# Fitting an antibody Fv to a HEPN domain-containing protein

The site on this HEPN domain-containing protein from Chloroflexota posed a problem of mixed chemistry. Its helices and loops placed leucine, isoleucine and proline right beside charged groups and glutamine amides. A binder has to cover such greasy patches while giving the polar groups something in return for the water they lose.

Target sequence: MNSRHTWQQEYQSEIEHAELARLNGNAGMARVCARRAAGIVIGEYLARHGYSKLTHSAYDRIALFNRLPEVDQGLKIIAQHFLLKVNKNHEFAQDLDLIKDAQILKKTLLTNEN

Starting Fv: VH: QVQLQQPGTDLVKPGASVKLSCKASGYTFTGSYMHWVKQRPGQGLEWIGNIFPEYGLTNQNEKFKNKATLTVDKSSSTAYMHLSSLTSEDSAVYYCAIGYNPGSYWGQGTTLTVSS VL: DIVMTQSQKFMSTSVGDRVSVTCKASQNELSLQAWYQQKPGQSPKALIYSASKRYSGVPDRFTGSGSGTDFTLTISDVQSEDLTEYFCEQVSADTDTFGGGTKLEIK

This is the structural model for those sequences.
Amino acid sequence: MNSRHTWQQEYQSEIEHAELARLNGNAGMARVCARRAAGIVIGEYLARHGYSKLTHSAYDRIALFNRLPEVDQGLKIIAQHFLLKVNKNHEFAQDLDLIKDAQILKKTLLTNEN
Amino acid sequence: QVQLQQPGTDLVKPGASVKLSCKASGYTFTGSYMHWVKQRPGQGLEWIGNIFPEYGLTNQNEKFKNKATLTVDKSSSTAYMHLSSLTSEDSAVYYCAIGYNPGSYWGQGTTLTVSS
Amino acid sequence: DIVMTQSQKFMSTSVGDRVSVTCKASQNELSLQAWYQQKPGQSPKALIYSASKRYSGVPDRFTGSGSGTDFTLTISDVQSEDLTEYFCEQVSADTDTFGGGTKLEIK
């Protein structure tokens, strides 16, 4: 942990770890890192909208985000991708790019600060 | 305009099963949780569970785990709740509901009567 | 599982008064808490989501407040149509829990 820690740095780190895991054929780790990246984005969104003392669980943040009535339904569908049961056969994951999904959530929910 | 249409009444015998329906219109059916709520006469609201229609993902109150099964038909924008092994304790009004900005929408409720 | 307790089943008030309906959660959860109004013979109507945000069309005399385990619905300038039943709800990641309800009655 260093003094320059930000949600943007944590998000970028998880995206990079997800990309590396995917390149190395580790689909499980790629999904975990992508979910963490989505959890960071959604956590920042929730904090900006007055939801303090949130759980640290990425899964719980994403699940709660999908319960918010003000959230666009298209974003809820994208966020649900991170809540799908991980099975050993990967049948759902083949049609889903969770890294891209996390990037869409960031772009749509948060102002680009670069 | 968002609408949730439920049949008004259903009368069934103890021990039977019933499938309650909730037909949705006026919003993207697959992108919002559909909730089911029970209310016995003169009593409060009891959450049964919900389903996210795009993927069929459900959450359920543990109390109803072996009583209610939630499903959807995406092609008809209809949610279903199957209630099994009916007893007089199952006599109630059953609502479907969603939260969708700018509002919250509830069906009219189905009054289920379980009587010999 | 979270238990939501509305300790007063009945409360007396008068038109024009300010009244507060309280609700207590058994565990400190996220502030995804809601309030509903139900008139006799009608479906519930959502008033408040996320503890303090009003749904569209809900009069601003209805105010939600609280966090952690203690939540309050305050009705200022009570109207005759407000003399009905109110339910709190706690929304968690995978469950919803309603309180037992509080009926507002004329004093």

Every structure and binding verdict here came from computation rather than measurement. HC and LC mark the binder's heavy and light chains, and residues without a chain label belong to the target. Numbering runs sequentially along each chain, without an antibody numbering scheme.

## Round 1: HC S32D

Predicted binding after HC S32D was better than that of the starting design. The serine in CDR-H1 had hydrogen-bonded to Q73, whereas the aspartate lay against K76 and formed a salt bridge with it. HC Y55 also picked up a contact with Q94. Pairing the lysine with an opposite charge was the likely benefit, and the mutation was kept.

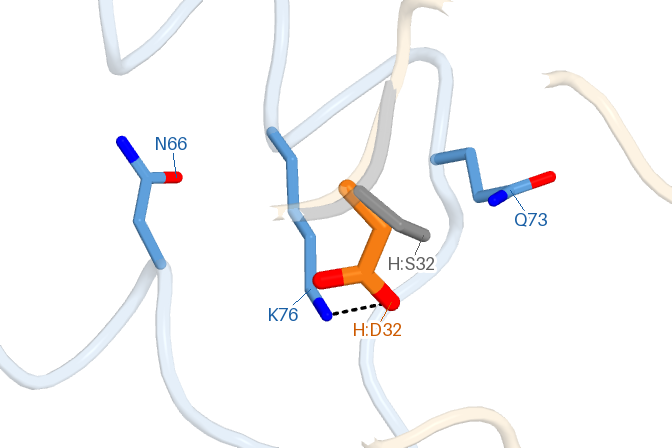
HC S32D with target N66, Q73 and K76, showing the old side chain in gray, the new one in orange and target residues in blue. In every panel, a dashed line is a polar contact in that particular model; the description keeps to bonds found in a majority of the models.

## Round 2: HC Y55D

With HC Y55D in place, the Fv was predicted to bind about as before. This CDR-H2 tyrosine had touched I77, Q80, H81, L84 and Q94 and hydrogen-bonded to H81. Aspartate reached only Q80 and L84, while HC Y33 lost N66 and HC L57 lost L84. A new hydrogen bond from the aspartate to Q80 may have offset the smaller footprint. The tyrosine stayed.

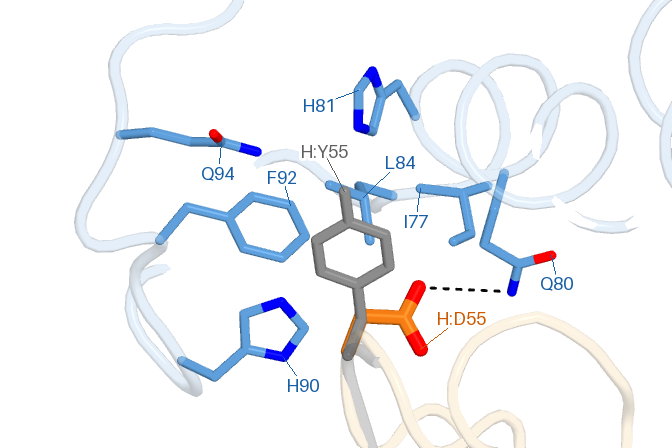
HC Y55D with target residues including I77, Q80, H81, L84 and Q94.

## Round 3: HC F52Y and LC L30I

The modelled affinity with HC F52Y and LC L30I trailed that of the best design so far. In CDR-H2, phenylalanine had rested on K76, I77 and Q80, but tyrosine kept only Q80. In CDR-L1, leucine had met L54, T55 and L64, while isoleucine touched K53 instead. HC Y33 also lost N66, HC Y55 lost I77 and LC L32 lost R67.

Either the added hydroxyl or isoleucine's branching near the backbone could have disturbed the fit. Both mutations were dropped.

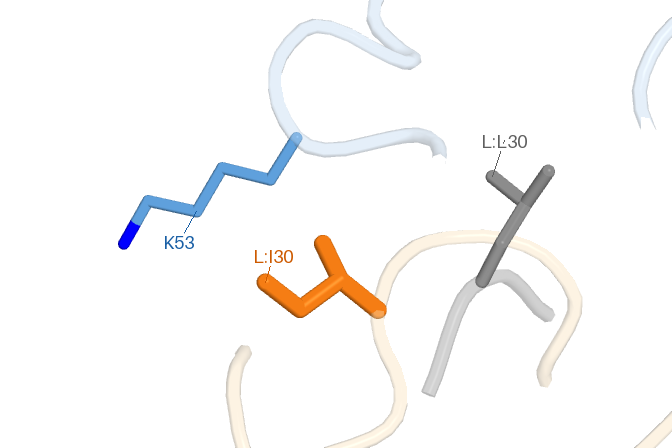
LC L30I with target K53, the old binder superimposed on the new pose.

## Round 4: HC D32N

HC D32N was predicted to be detrimental to binding. Asparagine touched Q73 and hydrogen-bonded to K76, but the salt bridge was gone, as was the contact between HC Y55 and Q94. Because asparagine is nearly the size of aspartate, this suggested that the charge itself mattered. The aspartate remained.

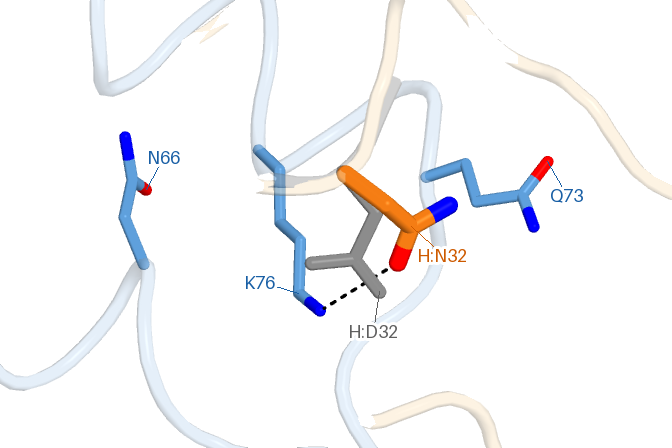
HC D32N with target N66, Q73 and K76.

## Round 5: HC Y33W

Next came HC Y33W, giving a binder expected to be about as tight as the best design so far. The CDR-H1 tyrosine had leaned on N66 and R67 and hydrogen-bonded to Q80. Tryptophan stayed against R67 but bonded instead to the backbone and side chain of N66, and LC A93 lost D60. It looked like an even trade of polar contacts, and the tyrosine was retained.

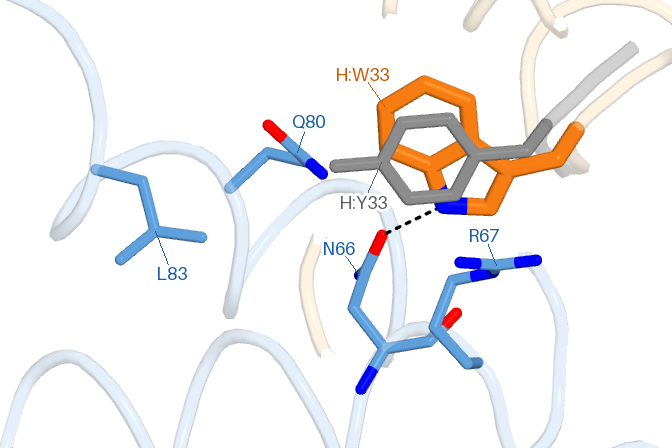
HC Y33W with target N66, R67, Q80 and L83.

## Round 6: LC N28H

Computed binding after LC N28H was on par with that of the best design so far. Neither asparagine nor histidine made lasting contact from this CDR-L1 position, so there was presumably little to gain or lose. The mutation was not kept.

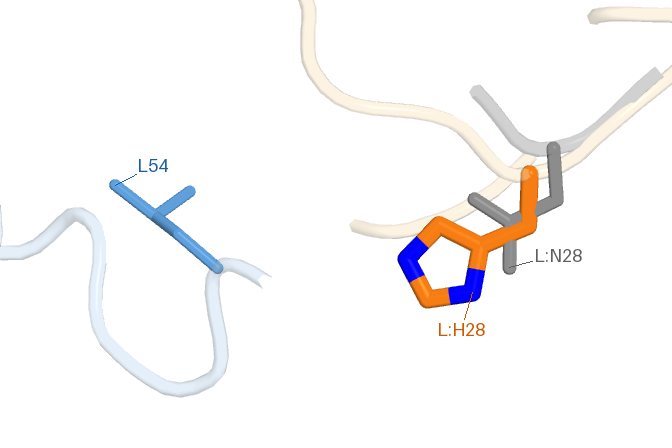
LC N28H with target L54.

## Round 7: HC D32R

Once HC D32R was introduced, the Fv was predicted to bind far more loosely. The variant could not be placed reliably on the target, so its contacts were unknown. Replacing the acidic partner of K76 with a long, positive side chain plausibly caused repulsion and crowding. That fitted the order at this position: aspartate first, neutral serine and asparagine behind it, and arginine far behind. Aspartate stayed.

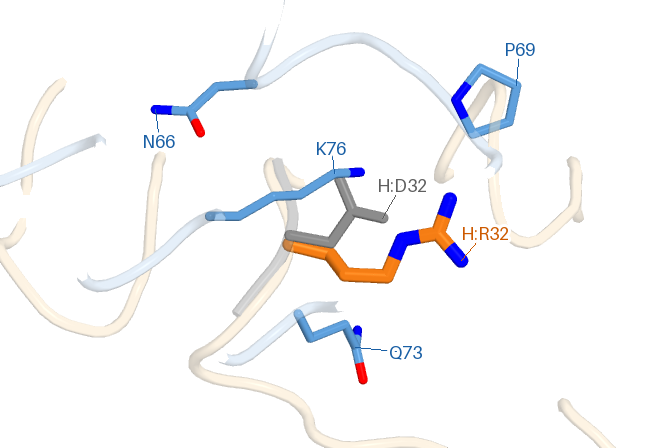
HC D32R overlaid on the earlier design's pose, with target N66, P69, Q73 and K76.

## Round 8: HC F52R and LC D96T

The predicted affinity with HC F52R and LC D96T fell far below that of the best design so far. The arginine touched Q80 and hydrogen-bonded to N66, giving up phenylalanine's contacts with K76 and I77. In CDR-L3, threonine offered R67 a hydrogen bond where aspartate had made a salt bridge. HC Y33 lost its bond to Q80, and HC Y55 lost I77 and Q94.

Poorer nonpolar coverage and the missing charge pair could both have contributed, but their shares could not be separated. Neither mutation went forward.

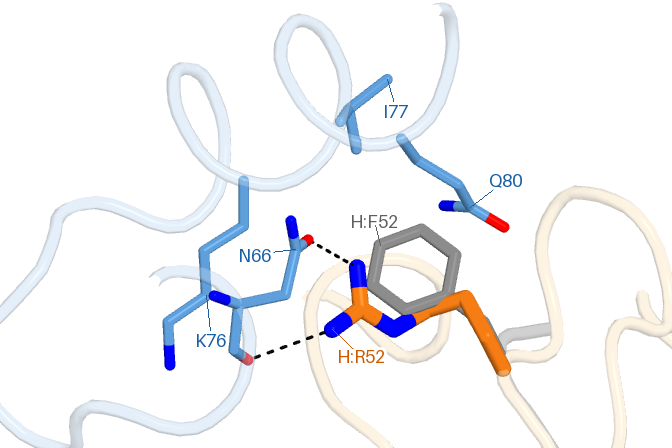
HC F52R with target N66, K76, I77 and Q80.

## Round 9: LC Y55H

For modelled binding, LC Y55H was roughly neutral. The CDR-L2 tyrosine had sat against P69, while histidine found no consistent partner. That ring contact was apparently dispensable, perhaps because LC Y49 also covered the proline. The design kept its tyrosine.

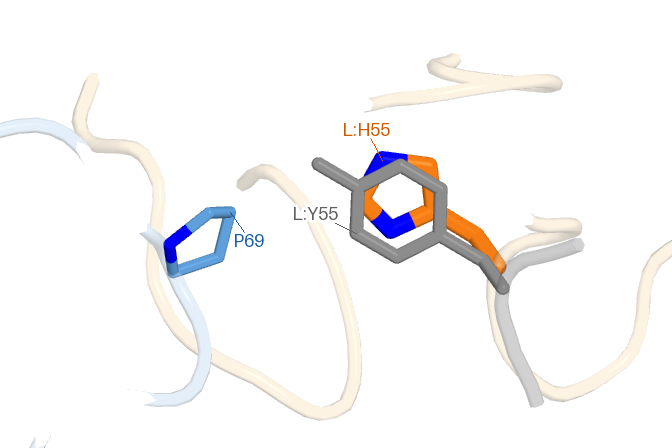
LC Y55H with target P69.

## Round 10: HC G99D and LC V91I

HC G99D and LC V91I were evaluated together, and the result was a tighter predicted binder than the best design so far. The CDR-H3 glycine had only grazed P69 and K76, whereas aspartate formed a salt bridge with R67. In CDR-L3, isoleucine lay against R67 as valine had. That arginine also gained a hydrogen bond from HC H35 and lost one to the backbone of LC S92.

Arginine's broad, charged tip can serve several partners at once, so a better surround for R67 was a plausible explanation. Both mutations were carried forward.

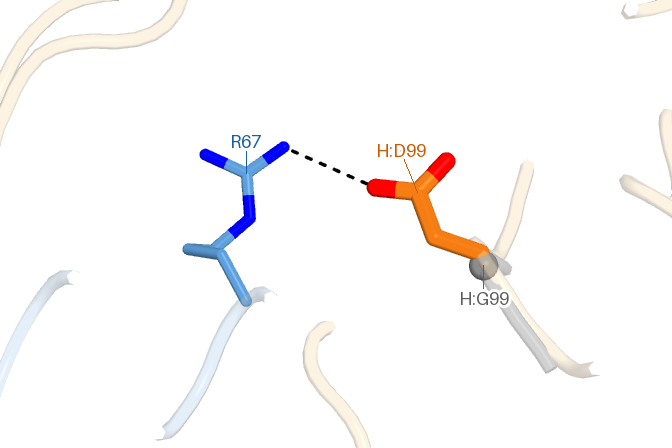
HC G99D with target R67.

## Round 11: HC G31L

Predicted binding after HC G31L was worse than that of the best design so far. The CDR-H1 glycine had just brushed Q73, K76 and I77. Leucine made fuller contact with Q73 and I77, and HC E54 reached I77 too. However, HC T28 lost packing and a hydrogen bond to Q73, and HC D32 lost the bond it had by then made to that glutamine. The extra bulk seemed to cost more in polar contacts than it returned, and glycine stayed.

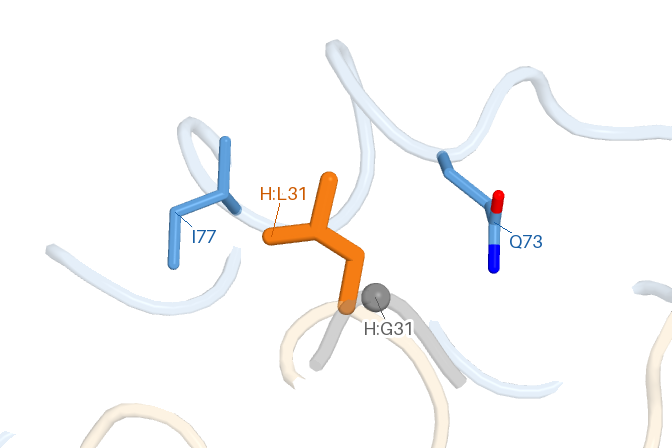
HC G31L with target Q73 and I77.

## Round 12: LC Y55H and LC I91V

With LC Y55H and LC I91V, the Fv was expected to bind much as before. Histidine again let go of P69, and valine touched R67 just as isoleucine had. Since LC Y55H alone had been neutral, this reversion suggested that HC G99D supplied most of the gain in round 10. The best design so far was unchanged.

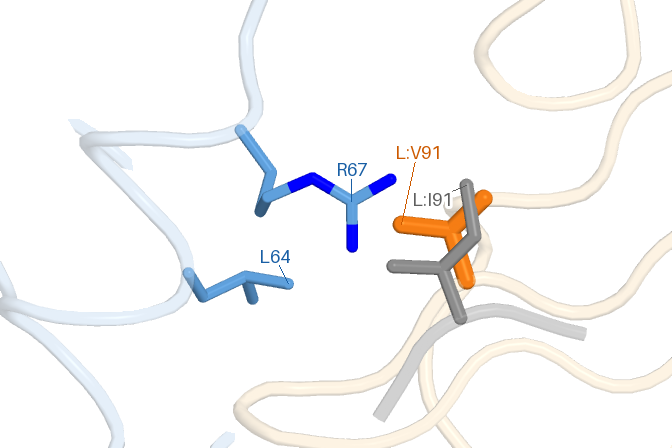
LC I91V with target L64 and R67.

## Round 13: HC L57N

The computed affinity conferred by HC L57N exceeded that of the best design so far. The CDR-H2 leucine had by this stage been touching L83, and asparagine touched L84 instead. No new hydrogen bond appeared, and the contacts did not explain the gain. The mutation was kept.

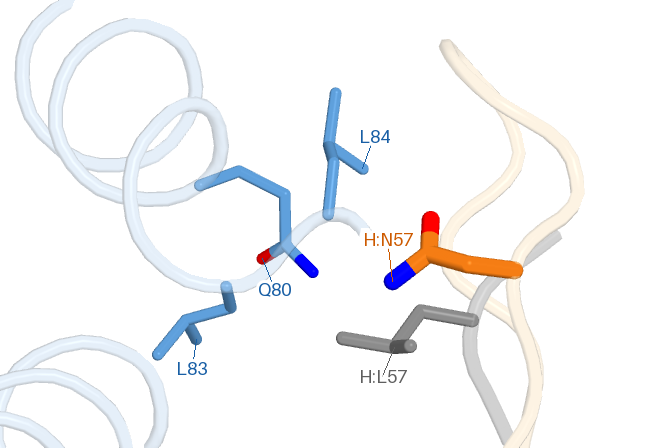
HC L57N with target Q80, L83 and L84.

## Round 14: HC T30D

HC T30D was essentially neutral for predicted binding. Both threonine and aspartate merely skimmed I77 from CDR-H1. Unlike nearby HC D32, this acid found no positive partner, which suggested that negative charge had to be well placed to help. Threonine remained.

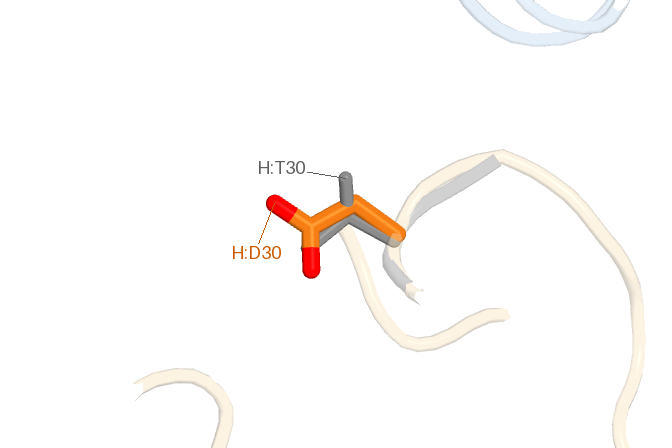
HC T30D, with no target residue near enough to be drawn.

## Round 15: HC P102Y and LC L30F

This round combined HC P102Y with LC L30F, yielding a binder modelled as tighter than the best design so far. The CDR-H3 proline had made no stable contact. Tyrosine rested against E70, and its backbone hydrogen-bonded to that of P69. In CDR-L1, phenylalanine covered the same L54, T55 and L64 patch as leucine. Meanwhile, HC D99 traded its R67 salt bridge for contact with P69, and HC N101 lost its packing against P69 and E70.

Replacing proline frees a backbone NH, which may have enabled the new bond, and phenylalanine may have filled its patch better. Neither was tested alone, and both were kept.

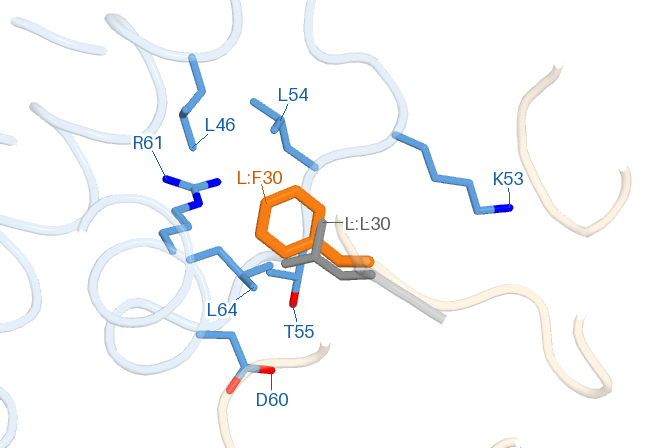
LC L30F with target residues including L54, T55 and L64.

## Round 16: LC N28Y

Predicted binding after LC N28Y was level with that of the best design so far. Asparagine had stayed clear of the target, and even tyrosine made only glancing contact with K53. As in round 6, the position appeared too peripheral to matter, and asparagine stayed.

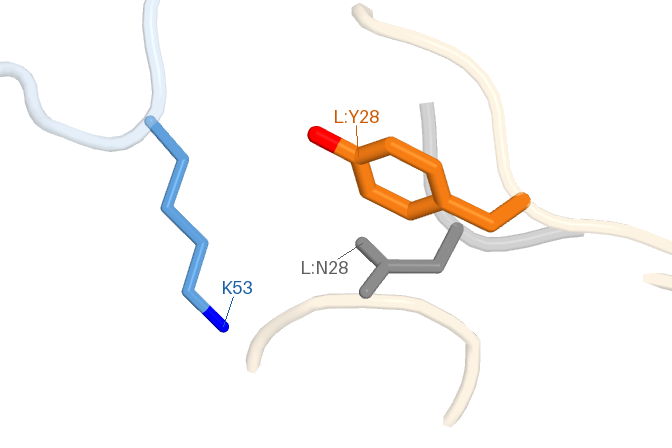
LC N28Y with target K53.

## The resulting design

The best design overall came from round 15 and was predicted to bind far better than the start, with a confidently modelled interface. It carried HC S32D, HC L57N, HC G99D, HC P102Y, LC L30F and LC V91I.

Final Fv: VH: QVQLQQPGTDLVKPGASVKLSCKASGYTFTGDYMHWVKQRPGQGLEWIGNIFPEYGNTNQNEKFKNKATLTVDKSSSTAYMHLSSLTSEDSAVYYCAIDYNYGSYWGQGTTLTVSS VL: DIVMTQSQKFMSTSVGDRVSVTCKASQNEFSLQAWYQQKPGQSPKALIYSASKRYSGVPDRFTGSGSGTDFTLTISDVQSEDLTEYFCEQISADTDTFGGGTKLEIK

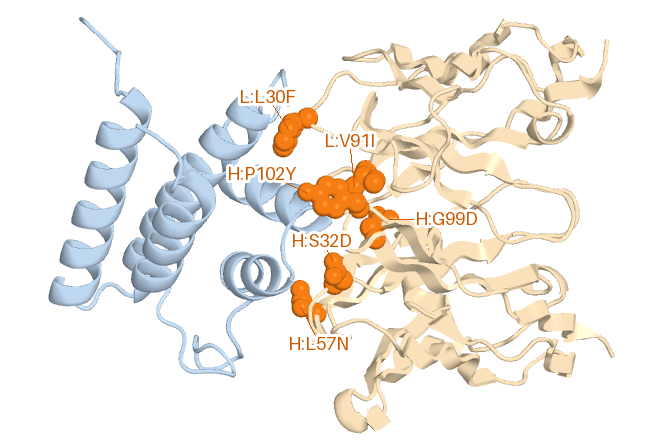
The final complex, with the target in pale blue, the binder in pale orange and side chains that differ from the start as orange spheres.

## What this target wants from a binder

The predictions favored acids placed at the target's basic residues, most clearly HC D32 opposite K76. R67 ended up with a salt bridge from LC D96, a hydrogen bond from HC H35 and packing from HC Y33 and LC I91. Aspartate also seemed useful at HC 99, although its salt bridge did not persist.

Around those charges, the favored design used aromatic and aliphatic cover: HC F52 over K76, I77 and Q80, and LC F30 and LC L32 around L64. CDR-H3 held the backbone of P69 through HC N101 and HC Y102, while LC K53 paired with E70. Asparagine was preferred to leucine at HC 57, for unclear reasons. The swaps tried at HC 30, HC 33, HC 55, LC 28 and LC 55 made little difference.

The predictions argued against a neutral or, especially, positive residue at HC 32, and against bulk at HC 31 beside the Q73 hydrogen bonds. They also disfavored HC F52Y with LC L30I and HC F52R with LC D96T, though those warnings applied only to the pairs.